Client: What are the two sequences?

Consultant: The target is a SnoaL-like domain-containing protein: MTMIEEIAASQELKQLVDTYANESDKNNQDYYVNIFTEDCRVRVYFNGELGMDLKNVHDLIAAYKGFGAAKAAFHMNGQQTVAFEDETHATGTCYALAHLVNEKDGADMLTTHAVRYEDRYVRTAAGWRIAAREQYFMFSDTHALGK

The starting design is an 82-residue minibinder: DDDDDDDELLAKIIKFLEELLEVISDDDDDDDELVDFARIYLPILETMLSNYDNGTISEEDLKEAIDVFVRQFRDEIEERKQ

Predicted complex (target, then binder):
């Protein structure tokens, strides 16, 4: 790939992972068919332990719908680094902070998740998609939301 | 009438809960990773049931999510017994 092609693809990959965060905040998991490949593999780790192993985009959508909408959701993506294997295959690491508010016993509780994604990307005719993701919930903290 | 679907979902949930509790309480030379895996599913199941009870998710969303987790768990058990 040329340097210009890598810069353009890197921007597209940033938009892909940011769109995942945007649509997740909207509780719009049905949109994941436009973010992941049909046969994607998503593994989710809680404190280093594999807890979910989702073997296609429809299983991913169904599982994530089971968690339901938070009272408020805020995903902020941080640094992303990408490495191109060729013009249609790449890997990446993306960091994120997820802030979720849910009510417990009449009080709003804030949960913060420190998240790291280890992604494989493929370029399809419709654009770049996530073909595989390892999602690590690195640590979490829950406390009453101020005010 | 959707009575058959409701009974099937309830039976599936009860069976899944029984399987999780059996793995967690088993004192055999089982893989600690399988026990840890089963312990992750209990709060997931509790969360989904709570969301259904308070109207946050539909019965269809619950059914589809339960189907995914039951299949995933049974696949994990099968792989570890090989």
């Amino acid at each position: 790939m040329t340097m210009i092609e890598e810069i353009a693809a890197s921007q597209e990959l940033k938009q892909l992972v940011d769109t995942y965060a945007n649509e997740s905040d909207k509780n719009n998991q049905d949109y994941y068919v436009n973010i992941f490949t049909e046969d994607c593999r998503v593994r989710v780790y809680f404190n280093g332990e594999l807890g979910m192993d989702l073997k296609n985009v429809h299983d991913l959508i169904a599982a994530y719908k089971g968690f339901g909408a938070a009272k408020a959701a805020f995903h902020m993506n941080g640094q992303q680094t990408v490495a191109f294997e060729d013009e249609t295959h790449a890997t990446g690491t993306c960091y994120a902070l997820a802030h979720l508010v849910n009510e417990k016993d009449g009080a709003d509780m804030l949960t913060t998740h420190a998240v790291r994604y280890e992604d494989r990307y493929v370029r399809t005719a419709a654009g770049w998609r996530i073909a595989a993701r390892e999602q690590y919930f690195m640590f979490s903290d829950t406390h009453a939301l101020g005010k | 009438d959707d009575d058959d679907d409701d009974d099937e979902l309830l039976a599936k949930i009860i069976k899944f809960l029984e399987e999780l509790l059996e793995v967690i309480s088993d004192d055999d030379d089982d893989d600690d990773e399988l026990v840890d895996f089963a312990r992750i599913y209990l709060p997931i199941l509790e969360t989904m049931l709570s969301n259904y009870d308070n109207g946050t998710i539909s019965e269809e969303d619950l059914k589809e999510a339960i189907d995914v987790f039951v299949r995933q768990f049974r696949d994990e058990i099968e792989e570890r017994k090989q």

Client: Where does it sit?

Consultant: Its second and third helices face a target surface formed by strand residues, including Phe46 and Glu49 to Leu54, and a helical stretch from Asp59 to Phe67. All structures and outcomes here are computational predictions, untested by experiment. Each round edits the template, meaning the best binder so far.

Client: The first round is I44L, in helix 2, where isoleucine packs against target Phe67. What happens?

Consultant: It is predicted to be neutral, so the template stays. Leucine meets the same ring, suggesting that either aliphatic shape serves.

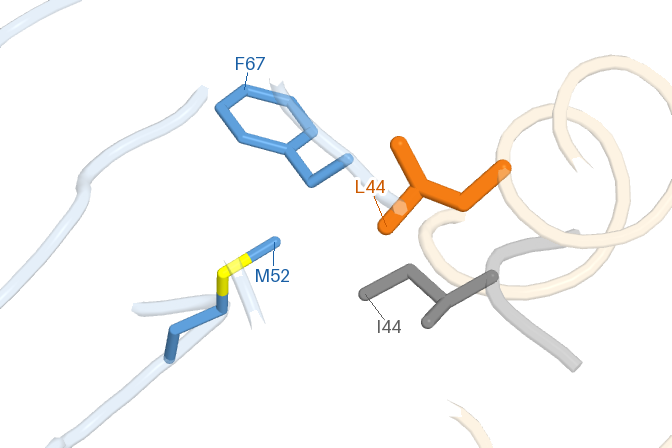
I44L near target Met52 and Phe67, with the old side chain gray, the new one orange and target residues blue. Here and below, any dashes link polar atoms that lie close in one sampled model; the text goes by what most predictions agree on, which may be fewer bonds.

Client: And F69H? That helix 3 phenylalanine rests on target Met52 and Ala63.

Consultant: The modelled interface deteriorates sharply. Histidine reaches both residues, but its smaller, polar ring probably suits this hydrophobic patch poorly.

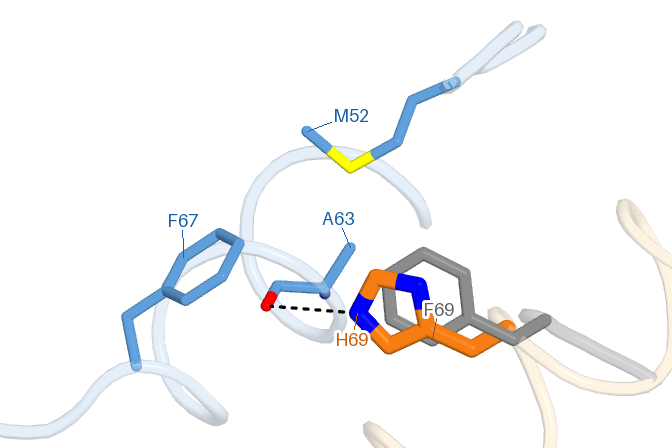
F69H beside target Met52, Ala63 and Phe67.

Client: What about Y41H, in helix 2, where tyrosine grazes target Gly51?

Consultant: It outperforms the template in silico and is carried forward. His41 hydrogen-bonds to the Gly51 backbone, while binder Glu79 gains a salt bridge with target Lys55. Glycine leaves its backbone accessible, which plausibly favors a compact polar ring.

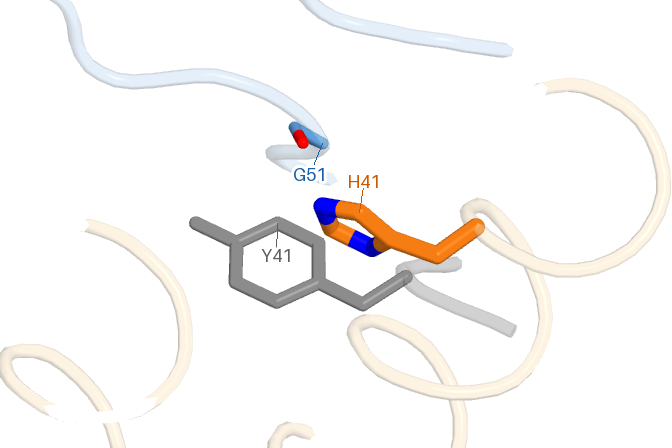
Y41H next to target Gly51.

Client: Next is D3E/I13N/R71E. Asp3 and Ile13, in helix 1, have no lasting target contact; Arg71, in helix 3, pairs with target Asp59.

Consultant: This scores far below the template. The salt bridge disappears, and none of the new residues holds a contact. Asparagine at 13 might also disturb the binder's own packing, but the effects cannot be separated.

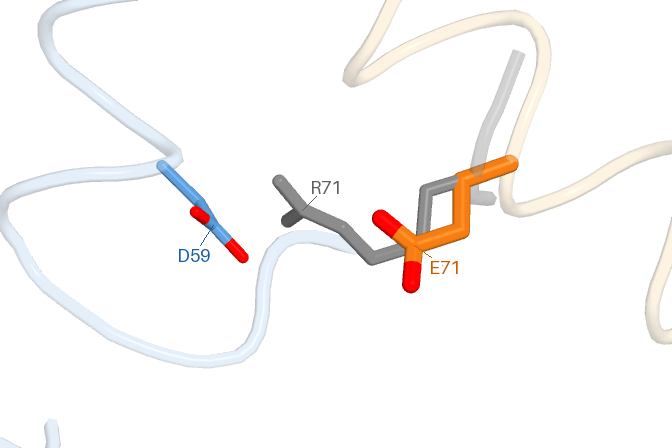
R71E and target Asp59.

Client: How does M48G fare? The helix 2 methionine lies against target Gly66 and Phe67.

Consultant: It is predicted to be strongly deleterious. Glycine hardly reaches either, and binder Phe37 and Ile40 lose packing on the target strand. Removing the side chain likely leaves a gap and makes the helix more flexible.

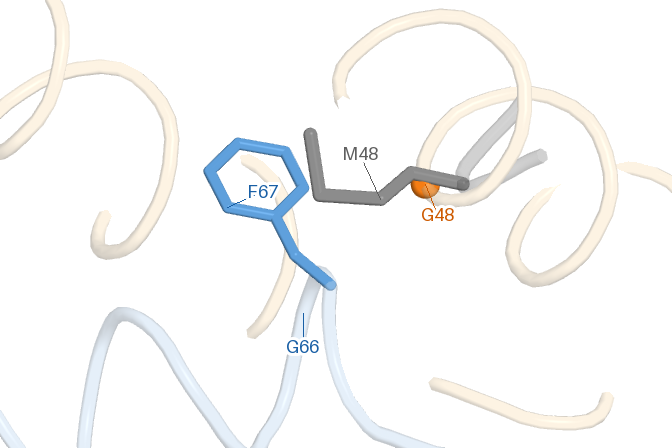
M48G opposite target Gly66 and Phe67.

Client: And E33K, at a helix 2 glutamate with no stable target partner?

Consultant: The modelled interface is about as good as before, and the edit is not kept. Lysine forms a salt bridge with target Glu49, but water may compete for such a peripheral pair.

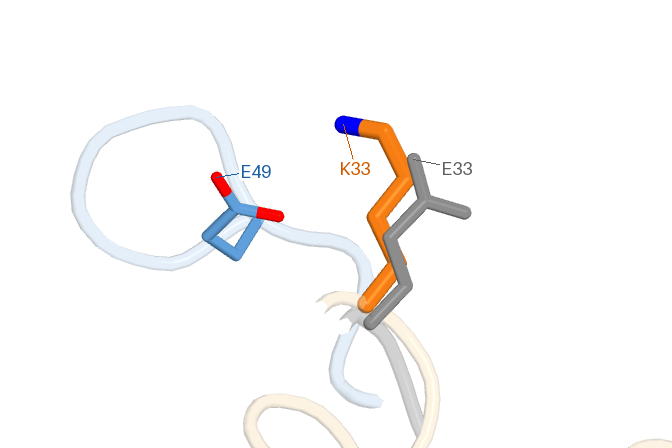
E33K with target Glu49.

Client: Now F37Y/T47V/E64I. In helix 2, Phe37 packs against target Leu50 and Gly51, and Thr47 brushes target Asn102. In helix 3, Glu64 skims target Ala62.

Consultant: The combination underperforms badly in silico. Tyr37 keeps only faint contact, Val47 grazes target Phe67, and Ile64 settles against Ala62. The binder's Glu79 also loses its salt bridge. The tyrosine hydroxyl may be awkward here, though no single edit can be blamed.

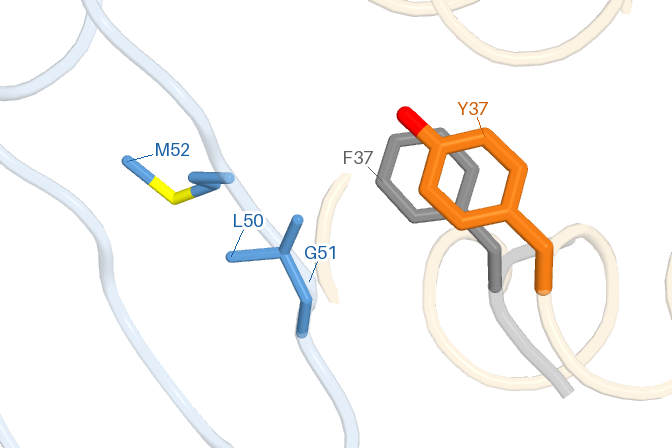
F37Y near target Leu50, Gly51 and Met52.

Client: What does F37L do to that same contact with target Leu50 and Gly51?

Consultant: It scores level with the template, which stands. Leucine retains Gly51 but loses Leu50, and the Glu79 salt bridge goes again. Apparently neither that bridge nor an aromatic ring at 37 is essential.

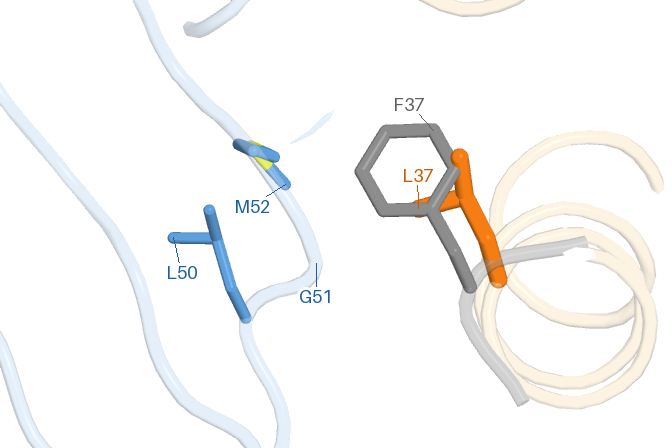
F37L beside target Leu50, Gly51 and Met52.

Client: Then Q72R, in helix 3. Glutamine hydrogen-bonds to the backbone of target Gly51 and Asp53 and leans on Met52.

Consultant: Here the modelled interface deteriorates severely. Arginine packs against Asp53 without those hydrogen bonds, and binder Phe37 and Ile44 lose strand contacts. Glutamine's amide can both donate and accept hydrogen bonds, which likely fits a strand edge better than a long, charged donor.

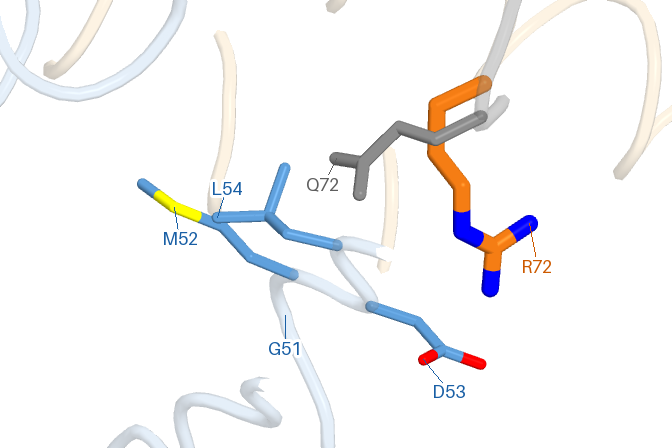
Q72R along target Gly51, Met52, Asp53 and Leu54.

Client: What about E64D, at the glutamate skimming target Ala62?

Consultant: Predicted to be neutral, it leaves the template in place. Aspartate is just as marginal a contact, so the acid's length seems unimportant.

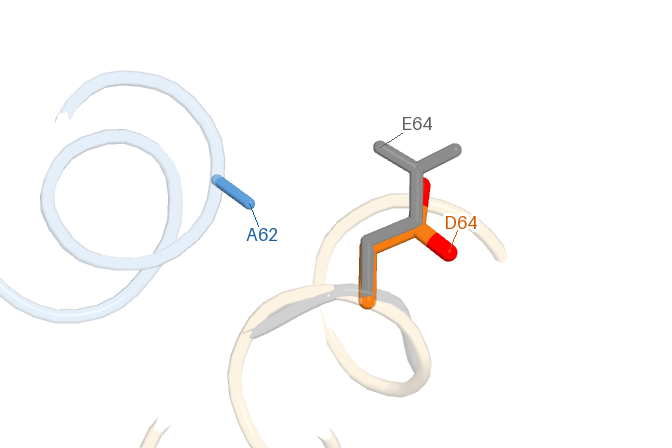
E64D near target Ala62.

Client: And I40M/M48L/E64D? Helix 2's Ile40 touches target Phe46, Glu49 and Gly51; Met48 meets target Gly66 and Phe67; Glu64 grazes target Ala62.

Consultant: The set scores about the same and is not adopted. Met40 keeps Phe46 and Gly51, Leu48 keeps Gly66, and Asp64 remains marginal. Binder His41 and Ser50 lose their hydrogen bonds, while binder Asn51 gains bonds to the backbone of Gly66 and Phe67. Gains and losses may cancel.

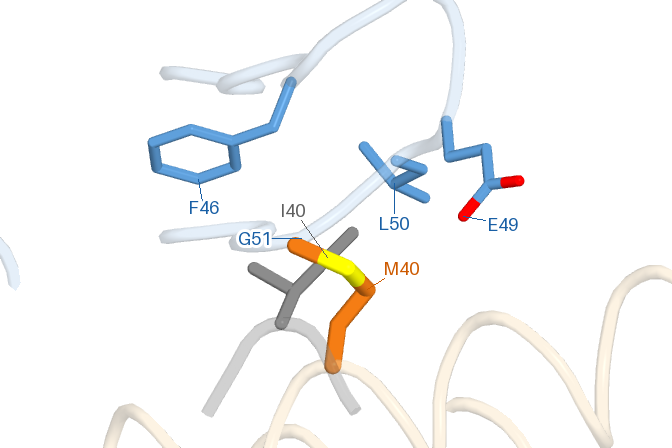
I40M among target Phe46, Glu49, Leu50 and Gly51.

Client: How about S50V? This helix 2 serine hydrogen-bonds to the backbone of target Glu103.

Consultant: In silico it makes no real difference, so serine stays. Valine has no hydroxyl and only brushes Glu103, implying that this bond contributes little.

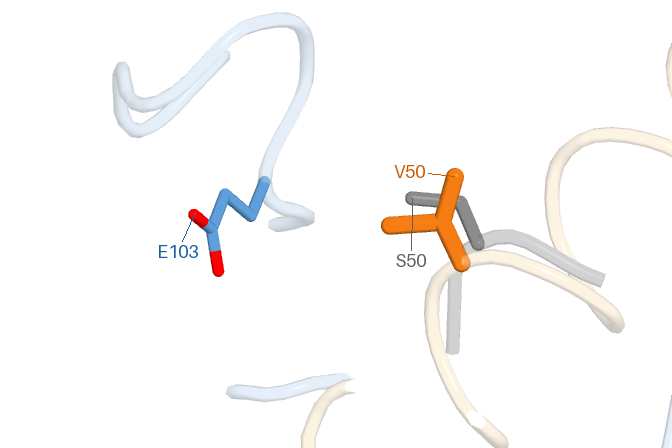
S50V next to target Glu103.

Client: Next, L49I/I57L/E76L. Ile57, in the loop between helices 2 and 3, rests on target Gly66 and Ala69. Leu49 in helix 2 and Glu76 in helix 3 have no persistent target contacts.

Consultant: The modelled interface improves, and this becomes the template. Leu57 keeps the same partners, while Ile49 and Leu76 stay clear of the target. Binder Gln72 gains packing on target Asp53, but Phe37 and Ile44 lose strand contacts. These shifts don't explain the gain or single out an edit.

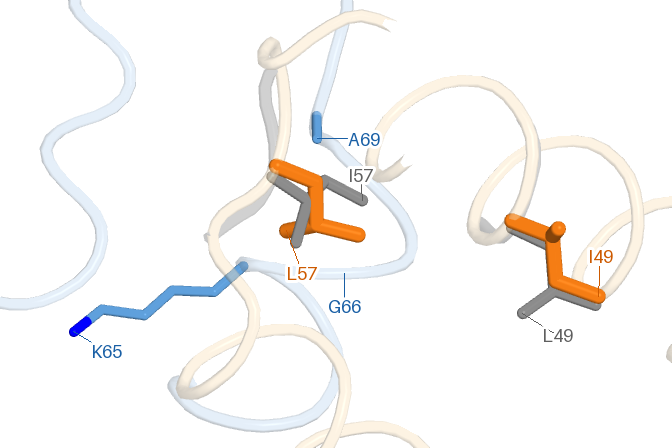
I57L and L49I, with target Lys65, Gly66 and Ala69.

Client: And D30G, at a loop aspartate that has no regular contact with the target?

Consultant: It scores on a par with the template and is dropped. Glycine makes no contact either, and the loop presumably tolerates the flexibility.

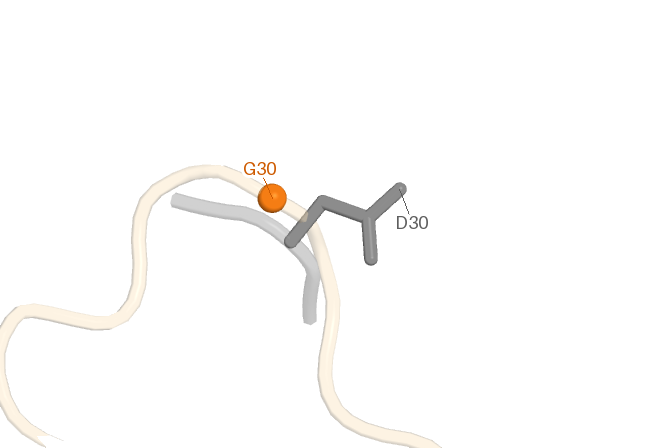
D30G, with no target residue close enough to draw.

Client: What of S25D/I40L/R80Y? Ile40 sits on target Phe46, Glu49 and Gly51. Ser25 in helix 1 and Arg80 in helix 3 have no steady partners there.

Consultant: Together they are predicted to be deleterious. Asp25 and Tyr80 remain uninvolved, while Leu40 and binder Asp36 both lose packing on Glu49. Leucine's different branching could be responsible, but it is not tested alone.

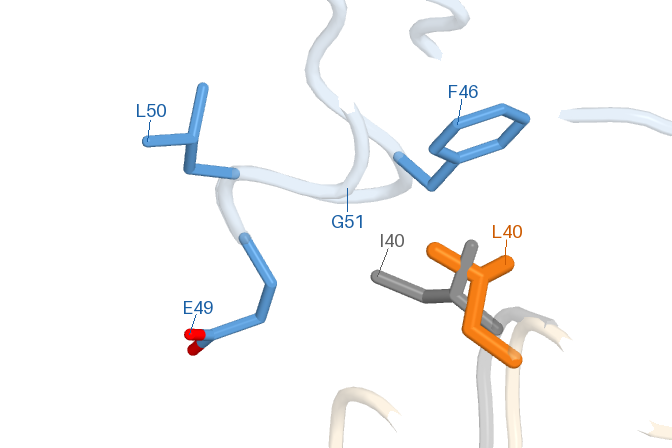
I40L facing target Phe46, Glu49, Leu50 and Gly51.

Client: And R39K, at a helix 2 arginine that doesn't engage the target?

Consultant: The modelled interface holds steady, as does the template. Lysine keeps the charge and finds no partner. A salt bridge appears between binder Glu46 and target Lys104, without evident benefit.

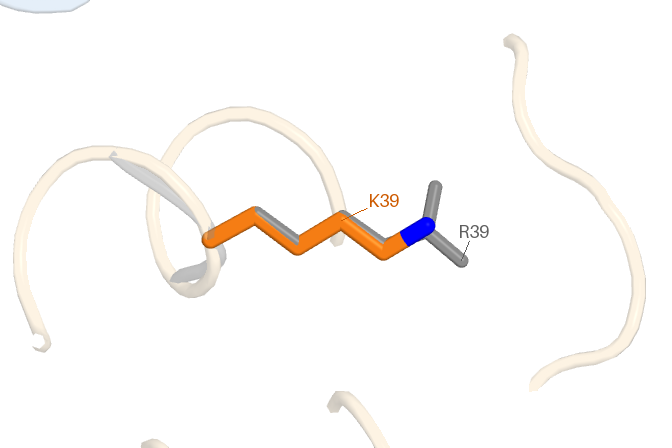
R39K, with no target residue within drawing range.

Client: Now D36N/R71E/R80Y. Helix 2's Asp36 lies against target Glu49, acid beside acid. Arg71 pairs with target Asp59, and Arg80 has no partner.

Consultant: This is predicted to be neutral and is not retained. Asn36 hydrogen-bonds to Glu49, Glu71 puts a like charge near Asp59, and Tyr80 makes no contact. Relieving one repulsion may offset creating another. It also suggests that losing Arg71 need not account for the large drop with D3E/I13N/R71E.

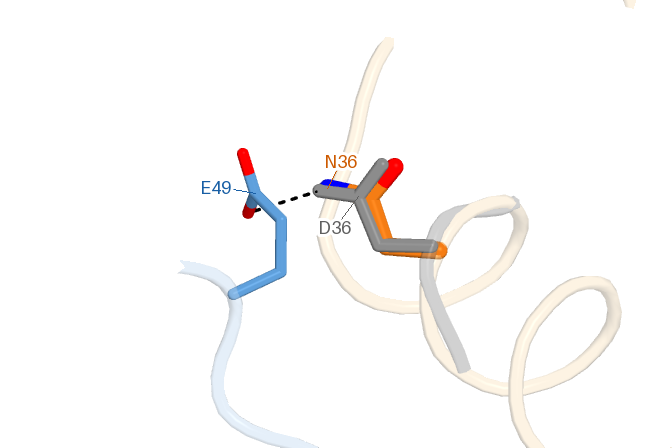
D36N beside target Glu49.

Client: What about E64Y/F69S/D75Y, all in helix 3? Phe69 packs against target Met52 and Ala63, while Glu64 and Asp75 just reach target Ala62 and Lys55, respectively.

Consultant: They underperform the template in silico. Ser69 loses the packing, and both tyrosines make only glancing contact. Given the histidine result, losing the large nonpolar ring is the likeliest cause, though it is not isolated here.

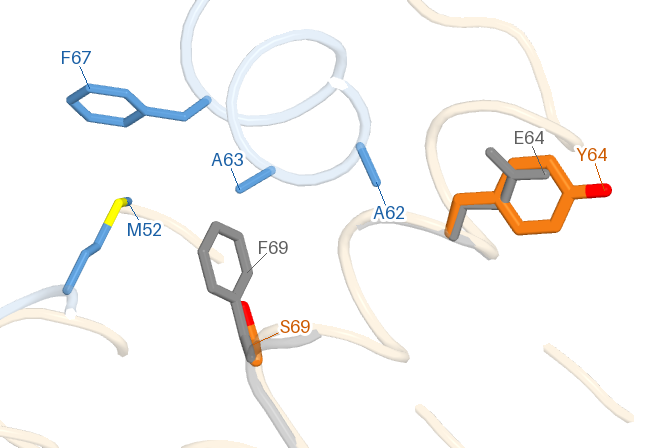
F69S and E64Y near target Met52, Ala62, Ala63 and Phe67.

Client: And D36A/I40L/Q72R? Asp36 abuts target Glu49; Ile40 touches target Phe46, Glu49 and Gly51; Gln72 packs against target Met52 and Asp53, bonding to the latter's backbone.

Consultant: That design scores well below the template, a large drop. Ala36 still touches Glu49, and Leu40 trades Glu49 for Met52. Arg72 forms a salt bridge with Asp53 but sits near positive target Lys55, and both position 72 and binder His41 lose their backbone bonds. Q72R is the main suspect, since it also does poorly alone.

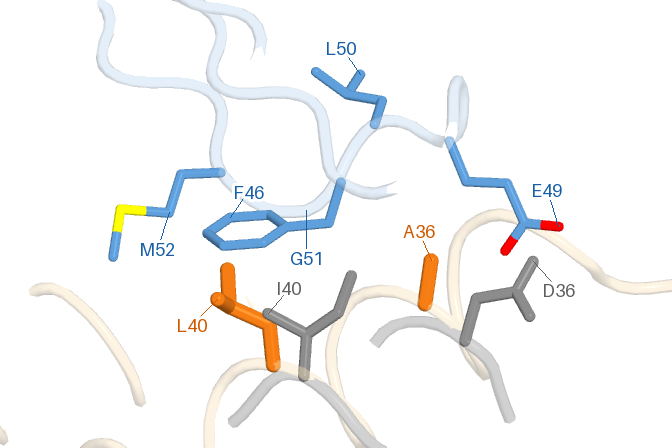
I40L and D36A with target Phe46, Glu49, Leu50, Gly51 and Met52.

Client: Which design is best overall?

Consultant: The one carrying Y41H/L49I/I57L/E76L. It far outperforms the start in silico, with a confidently predicted interface: DDDDDDDELLAKIIKFLEELLEVISDDDDDDDELVDFARIHLPILETMISNYDNGTLSEEDLKEAIDVFVRQFRDLIEERKQ

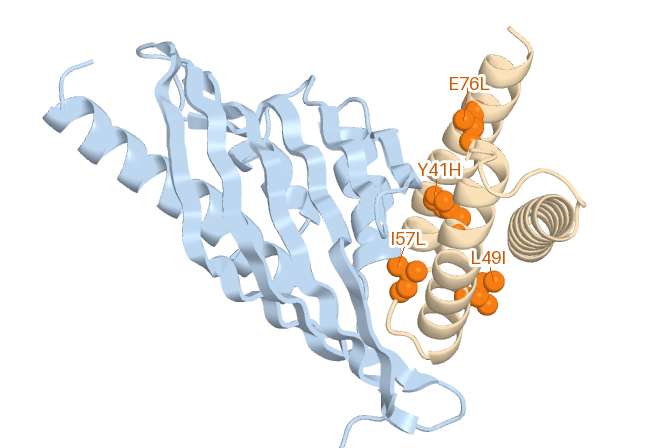
The whole final complex, with the target pale blue, the binder pale orange and side chains differing from the start as orange spheres.

Client: So what does this target want from a binder?

Consultant: The predictions favor compact hydrogen-bonding side chains along its strand: His41 to the backbone of target Gly51, and Gln72 to that of target Asp53. Beside these, they favor nonpolar packing, with Phe69 on target Met52 and Ala63, Ile40 on target Phe46, isoleucine or leucine at 44 on target Phe67, and methionine or perhaps leucine at 48 on target Gly66. Binder Leu57 covers target Gly66 and Ala69, though its individual value is unresolved.

They disfavor histidine and probably serine at 69, glycine at 48 and arginine at 72. Leucine at 40 is suspect, but only from combined edits. Added salt bridges at the periphery bring little predicted benefit, so preserving the backbone hydrogen bonds and hydrophobic packing comes first.